The target is a DUF465 domain-containing protein from Alcanivorax.

Target sequence: MLGENHSIHHEFPDLHEKIDLLSREDPVFREQILEHDKLDKQIRGLEMRESPVADAQMETMKHQRLQLKDHIYQRLMRTD

Starting minibinder: SEKEIRRILRRLLRIVRKVLKNLDKISISDIEKLLRLGELLPPAIARYAFRQLAKAARNLRKTQAKYPPDSPEVKKAEDEVEYQGYSILDDYGH

This is the structural model for those sequences.
Amino acid sequence: MLGENHSIHHEFPDLHEKIDLLSREDPVFREQILEHDKLDKQIRGLEMRESPVADAQMETMKHQRLQLKDHIYQRLMRTD
Amino acid sequence: SEKEIRRILRRLLRIVRKVLKNLDKISISDIEKLLRLGELLPPAIARYAFRQLAKAARNLRKTQAKYPPDSPEVKKAEDEVEYQGYSILDDYGH
């Protein structure tokens, strides 16, 4: 079961139909969505902790989440 | 340069925080700055993010002109500006 498409749908409010289409038809794209959502949940979990080590780890993870979002966006912008 | 990009981003983040604090009176000037300064950022996803916030803010202003402040339409438009603004702060706000 695909989990939460909520955050990606909210990130790209004018691309919902293409996100839904690609999630059905492109397994790599679907896995990128799942990886993004998993990383986002891990970041949310770290935010509940108040620790300098968690802050440094969270910064790295937020950069990784942004790279995933960028890859997802680039796939959405392809016109083939 | 890298130093100029960081200055642009800091300006943009200040505007995002101002918009989030003042949902009832978002200025056209701030919307125009989000668009103009956002387009100077190198990653396409960053340019898209600020464009979406500007679009949401513009839609909120239009909705406020048509409906009372307590209406479900205004609340929905406010929620979208909040989502887009906080998502930007989460990604770029340190």
């Amino acid at each position: 079961m695909l989990g939460e498409n909520h955050s990606i749908h909210h990130e790209f409010p004018d691309l919902h139909e293409k996100i839904d289409l690609l999630s059905r038809e492109d397994p790599v794209f679907r896995e990128q969505i799942l990886e993004h959502d998993k990383l986002d949940k891990q970041i949310r979990g770290l935010e509940m902790r108040e620790s300098p080590v968690a802050d440094a780890q969270m910064e790295t993870m937020k950069h990784q989440r942004l790279q995933l979002k960028d890859h997802i966006y680039q796939r959405l912008m392809r016109t083939d | 340069s890298e130093k100029e990009i960081r200055r642009i981003l800091r300006r943009l983040l200040r505007i995002v925080r101002k918009v989030l604090k003042n949902l009832d009176k978002i200025s056209i000037s701030d919307i125009e700055k989000l668009l103009r300064l956002g387009e100077l950022l190198p990653p396409a996803i960053a340019r898209y993010a600020f464009r979406q916030l500007a679009k949401a803010a513009r839609n909120l202003r239009k909705t406020q002109a048509k409906y009372p402040p307590d209406s479900p339409e205004v609340k929905k438009a406010e929620d979208e500006v909040e989502y887009q603004g906080y998502s930007i702060l989460d990604d770029y706000g340190h």

All structures and effects on binding described here are computed predictions, plausible at best, and none was measured.

## Candidate 1: Y83F and Q84Y

On the binder's fourth helix, Tyr83 packed against the target's His10 and Glu11 and hydrogen-bonded to Glu11 and the Ser7 backbone. Its neighbour Gln84 bonded to the His10 backbone.

With Y83F and Q84Y, predicted affinity rose, and this became the working design. Phe83 kept the packing without the hydrogen bonds, while Tyr84 kept the backbone bond and added packing on His10 and Glu11. The binder's Glu80 also settled against His10. Broader coverage of this patch probably helped, though neither change was tested alone.

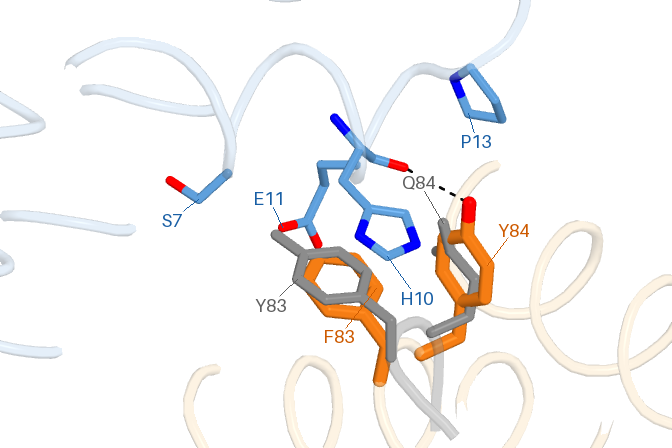
Y83F and Q84Y near the target's Ser7, His10, Glu11 and Pro13, with old side chains gray, new ones orange and target residues blue. Dashes in these pictures mark polar contacts in a single prediction; the description keeps to bonds found in a majority of the models.

## Candidate 2: R51G

R51G removed a side chain on the binder's third helix that only grazed the target's Tyr73.

The modelled interaction got much weaker. Gly51 made no lasting contact, the binder's Tyr48 left the target's Pro13, and Glu80 and Tyr84 lost their packing on His10. Glycine's flexibility may have unsettled the helix that positions other contacts.

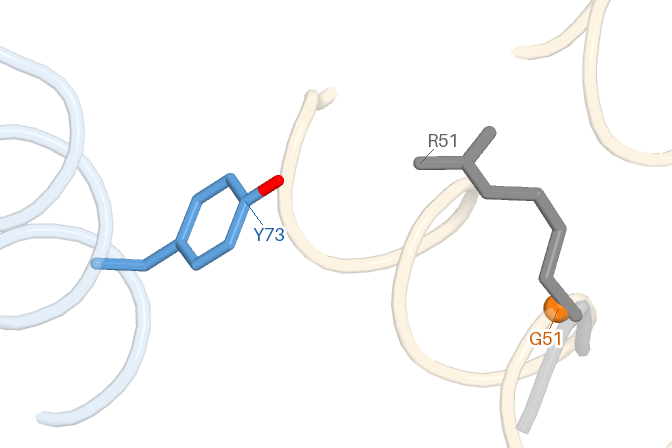
R51G beside the target's Tyr73.

## Candidate 3: L35K and A44G

This candidate paired L35K, at a second-helix position with no stable target contact, with A44G, in a binder loop that brushed the target's Tyr73.

The pair was predicted to improve binding and joined the working design. Neither position gained a contact, but the binder's Ile45 now reached the target's Leu66. A more flexible loop may have let it settle, although Lys35 could also have contributed.

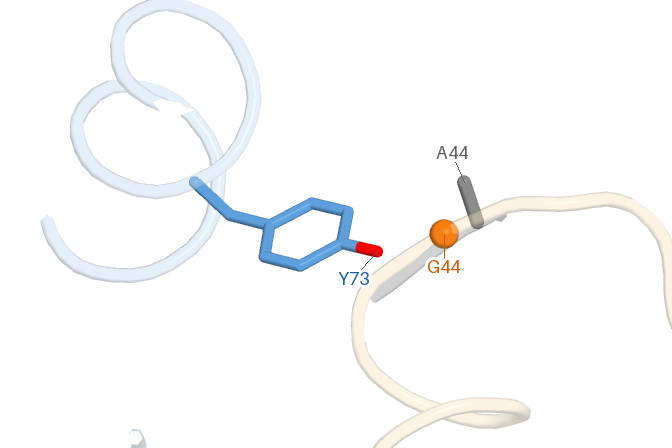
A44G beside the target's Tyr73.

## Candidate 4: D91L

The binder's Asp91, on the fourth helix, formed a salt bridge with the target's Lys69 and packed against Leu66. D91L replaced it with a hydrophobic residue.

Predicted affinity fell sharply. Leu91 still met Leu66, but the salt bridge was gone, and the binder's Ile45 lost the target's Leu66 and Asp70. This site appears to need a partner for the lysine's charge more than extra hydrophobic surface.

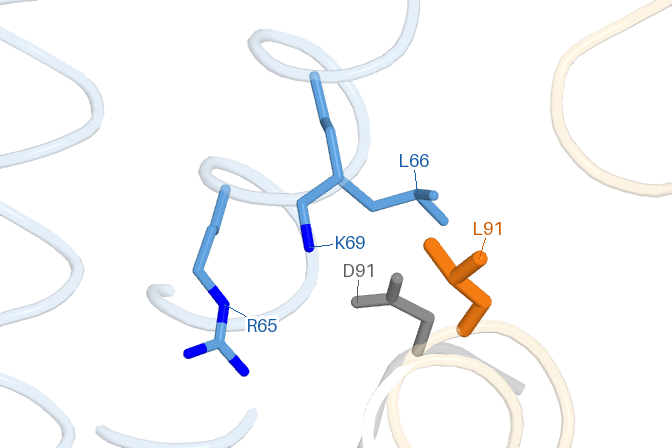
D91L among the target's Arg65, Leu66 and Lys69.

## Candidate 5: E80L and D91E

E80L replaced a binder glutamate that packed on and hydrogen-bonded to the target's His10. D91E lengthened the acid paired with the target's Lys69.

Together they were predicted to impair binding severely. No reliable bound arrangement emerged, so there were no new contacts to interpret. Losing the histidine bond, misplacing the charge at position 91, or both could have been responsible.

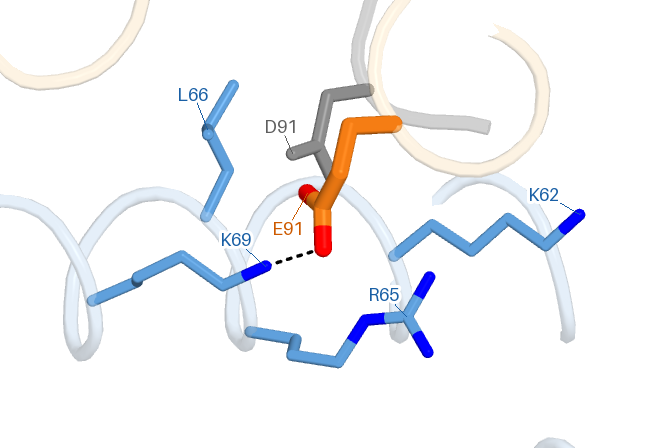
D91E with the target's Lys62, Arg65, Leu66 and Lys69.

## Candidate 6: F83N and D90W

The binder's Phe83 lay against the target's His6, His10 and Glu11. Further along the helix, Asp90 formed salt bridges with the target's Lys62 and Arg65, despite sitting near the like-charged Glu47.

F83N with D90W made the modelled interaction far weaker. Asn83 hardly reached His10. Trp90 packed against the target's His6, Ile43, Arg44 and Glu47 and hydrogen-bonded to Asp40, but that apparently could not offset the combined loss of aromatic packing and salt bridges.

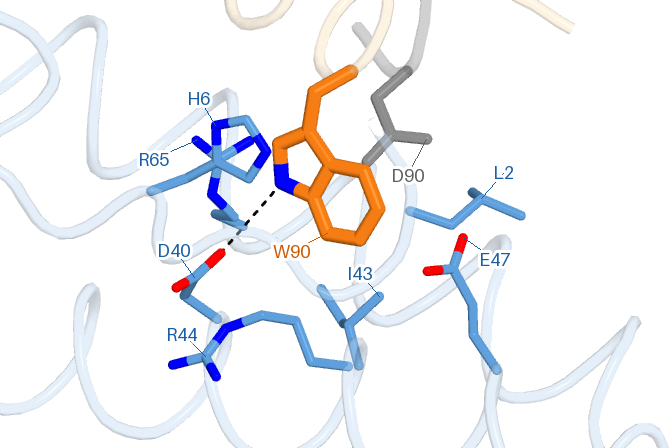
D90W amid the target's His6, Asp40, Ile43, Arg44, Glu47 and Arg65.

## Candidate 7: E82K and H94R

E82K reversed the charge of a fourth-helix residue resting on the target's Met1. H94R replaced the binder's last residue, which skimmed the target's Glu59.

Predicted affinity held roughly steady, and the changes were not kept. Neither new side chain found a lasting partner, suggesting that the original contacts mattered little.

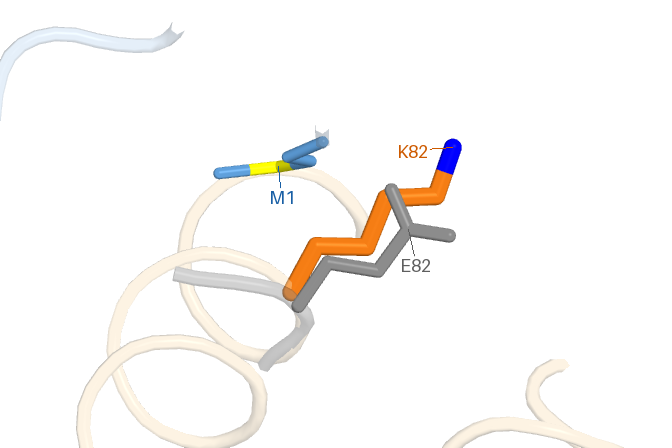
E82K near the target's Met1.

## Candidate 8: Y48F

The binder's Tyr48, on the third helix, packed against the target's Phe12, Pro13 and Tyr73. Y48F removed only its hydroxyl.

Predicted affinity fell. Phe48 retained Phe12 and Tyr73 but lost Pro13, as did the binder's Gln52. The hydroxyl, which had bonded to the target's Asp14 in the starting design, may help seat the ring against this loop.

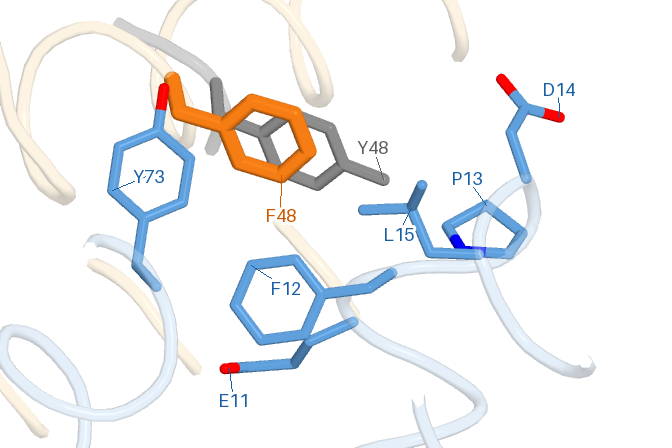
Y48F with the target's Glu11, Phe12, Pro13, Asp14, Leu15 and Tyr73.

## Candidate 9: K55T and H94D

K55T shortened a third-helix lysine that formed a salt bridge with the target's Asp14, and H94D placed an acid at the binder's tip, near the target's Glu59.

The modelled interaction weakened. Neither new residue held on to the target, and the binder's Tyr48 shifted from Pro13 to Asp14. The lost salt bridge is a plausible cause, as is repulsion between Asp94 and Glu59.

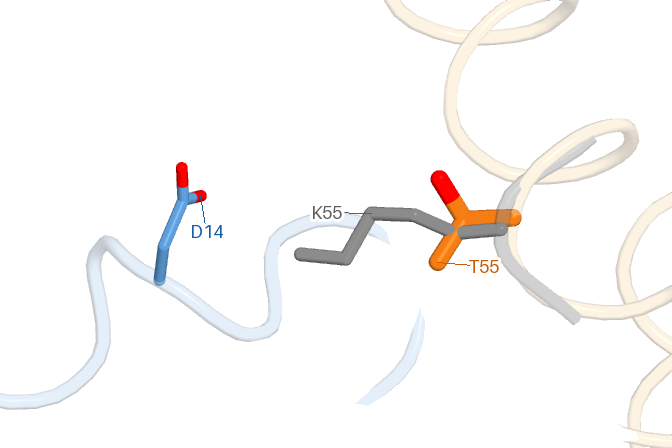
K55T near the target's Asp14.

## Candidate 10: E80V

E80V, on its own, replaced the binder glutamate that lay against the target's His10 and hydrogen-bonded to it.

This was predicted to impair binding. Val80 made no stable contact, and although backbone hydrogen bonds appeared elsewhere, packing on the target's Pro13 and Leu66 was reduced. Valine probably lacked both the reach and the polar tip to engage the histidine.

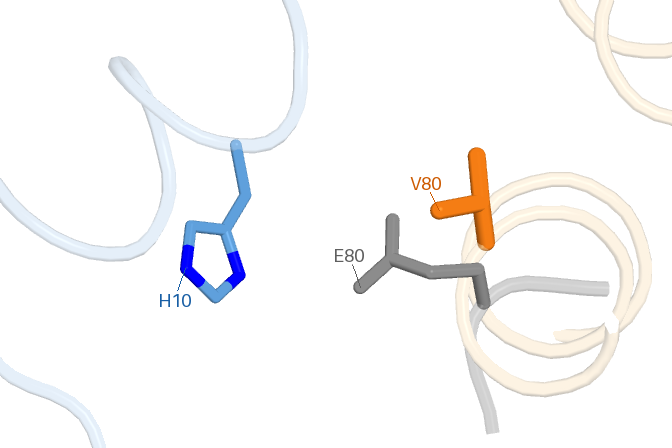
E80V beside the target's His10.

## Candidate 11: E80D and D90T

E80D shortened the binder's acid at the target's His10, while D90T neutralized the one bridging the target's Lys62 and Arg65.

Predicted affinity dropped. Asp80 scarcely touched His10, and Thr90 packed on Lys62 without any salt bridge. The result fits a need for length at 80 and charge at 90, but does not separate the two.

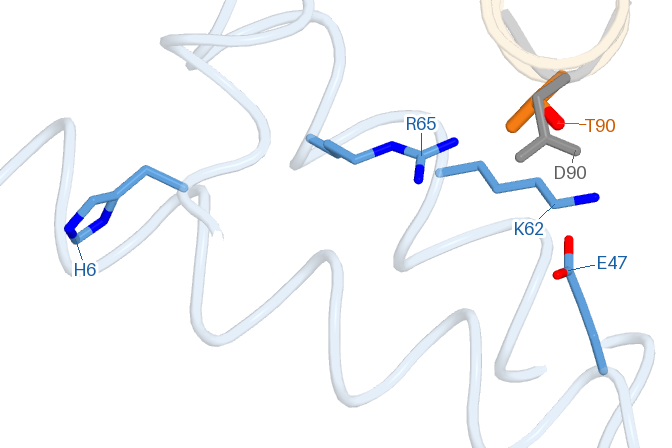
D90T with the target's His6, Glu47, Lys62 and Arg65.

## Candidate 12: I45L

The binder's Ile45, on the third helix, nestled among the target's Phe12, Leu66, Lys69, Asp70 and Tyr73. I45L kept its size but moved its branch point.

The modelled interaction got stronger, and the change entered the working design. Leu45 kept all those partners except Leu66. The binder's Tyr48 traded Pro13 for packing and a hydrogen bond with the target's Asp14, which lost its salt bridge to Lys55. The contacts alone do not explain the gain; leucine may simply fit the site or the helix better.

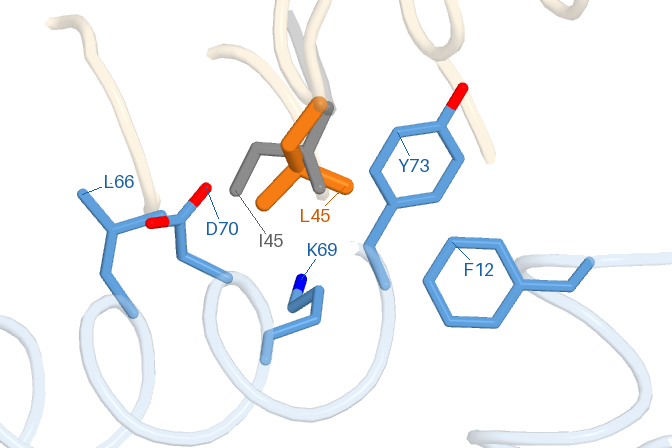
I45L among the target's Phe12, Leu66, Lys69, Asp70 and Tyr73.

## Candidate 13: G44A

G44A restored the original alanine in the binder loop, where Gly44 made only glancing contact with the target's Tyr73.

Predicted affinity went down. Ala44 touched Tyr73 just as lightly, so contacts offer no explanation. This isolated change did support a benefit from glycine, perhaps because it allows a backbone shape that alanine resists.

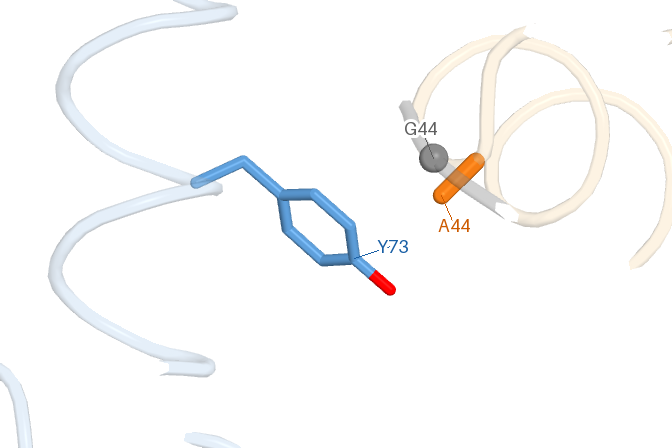
G44A next to the target's Tyr73.

## Candidate 14: A49M and H94Q

A49M enlarged a third-helix residue with no persistent target contact, and H94Q replaced the binder's terminal histidine at the fringe of the target's Glu59.

The combination weakened the modelled interaction. Met49 only brushed the target's Glu11, and Gln94 stayed marginal. The binder's Gln52 lost its packing on Pro13, and Tyr84 its packing on His10, possibly because methionine crowded them.

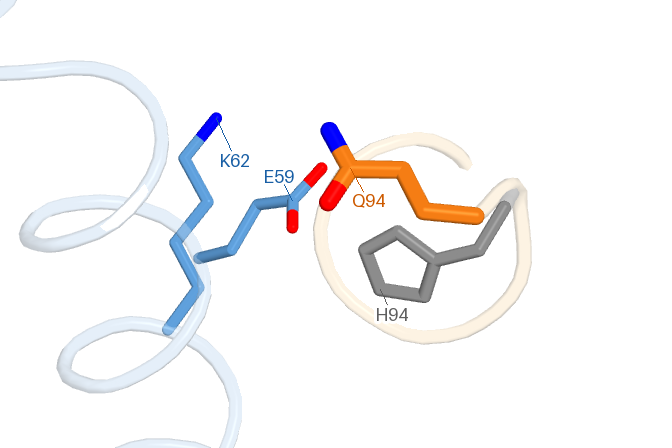
H94Q near the target's Glu59 and Lys62.

## Candidate 15: D90W and D91L

In the working design, the binder's Asp90 formed salt bridges with the target's Arg44, Lys62 and Arg65, and Asp91 with Lys69. D90W and D91L made both positions hydrophobic.

Predicted affinity plunged, and the binder had no dependable placement on the target. Removing both acids probably left this positively charged patch without partners, consistent with the earlier losses at these positions.

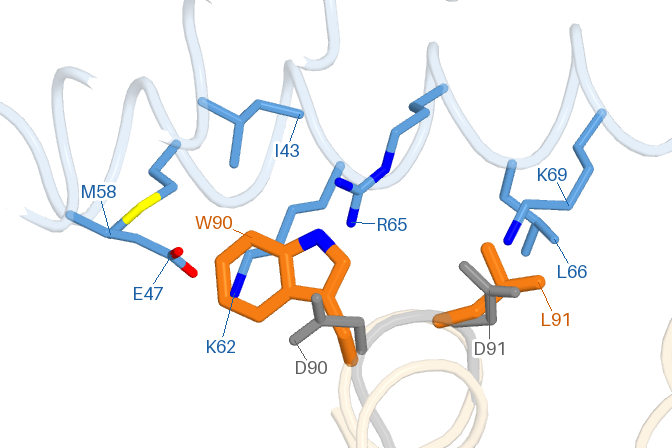
D90W and D91L, overlaid on the working design's pose, near the target's Glu47, Lys62, Arg65, Leu66 and Lys69.

## Candidate 16: S87Q and H94Q

The binder's Ser87, on the fourth helix, hydrogen-bonded to the target's Glu11 and Lys69. S87Q lengthened it, while H94Q again replaced the histidine grazing the target's Glu59.

The modelled interaction was essentially unchanged, and the working design stayed as it was. Gln87 kept the Lys69 bond and packed against Glu11 instead of bonding to it, apparently an even trade. Gln94 made no lasting contact.

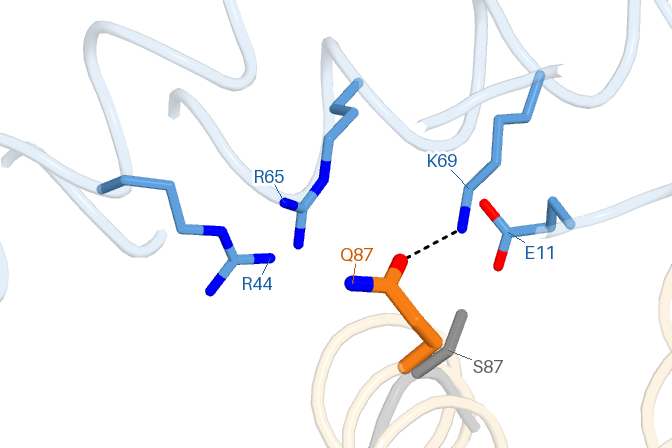
S87Q with the target's Glu11, Arg44, Arg65 and Lys69.

## What the predictions favor

The best design was candidate 12, carrying L35K, A44G, I45L, Y83F and Q84Y. Its predicted binding was far stronger than the starting design's, with a confidently modelled interface.

Final sequence: SEKEIRRILRRLLRIVRKVLKNLDKISISDIEKLKRLGELLPPGLARYAFRQLAKAARNLRKTQAKYPPDSPEVKKAEDEVEFYGYSILDDYGH

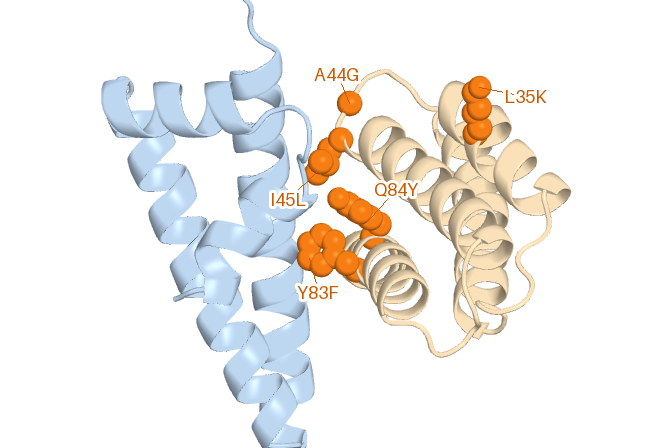
The whole final complex, with the target pale blue, the binder pale orange and side chains that differ from the start as orange spheres.

The predictions favor aspartates at binder positions 90 and 91, facing the target's Arg44, Lys62, Arg65 and Lys69. Around the target's His10 and Glu11, they favor the aromatic pair Phe83 and Tyr84, a full-length glutamate at 80, and a hydrogen-bonding residue such as serine at 87.

Against the target's Phe12 and Tyr73, the preferred binder residues are leucine at 45 and tyrosine at 48, whose hydroxyl can reach Asp14, with glycine in the loop at 44. The binder's Gln52 and Tyr92 cover the target's Pro13 and Leu66, though neither was varied.

The predictions argue most strongly against hydrophobic replacements for the acidic pair and against glycine at helical position 51. Shortening Glu80 or Lys55, or adding bulk at 49, also looks unfavorable, though some of that evidence comes from paired changes. No replacement at 82 or 94 brought a predicted gain.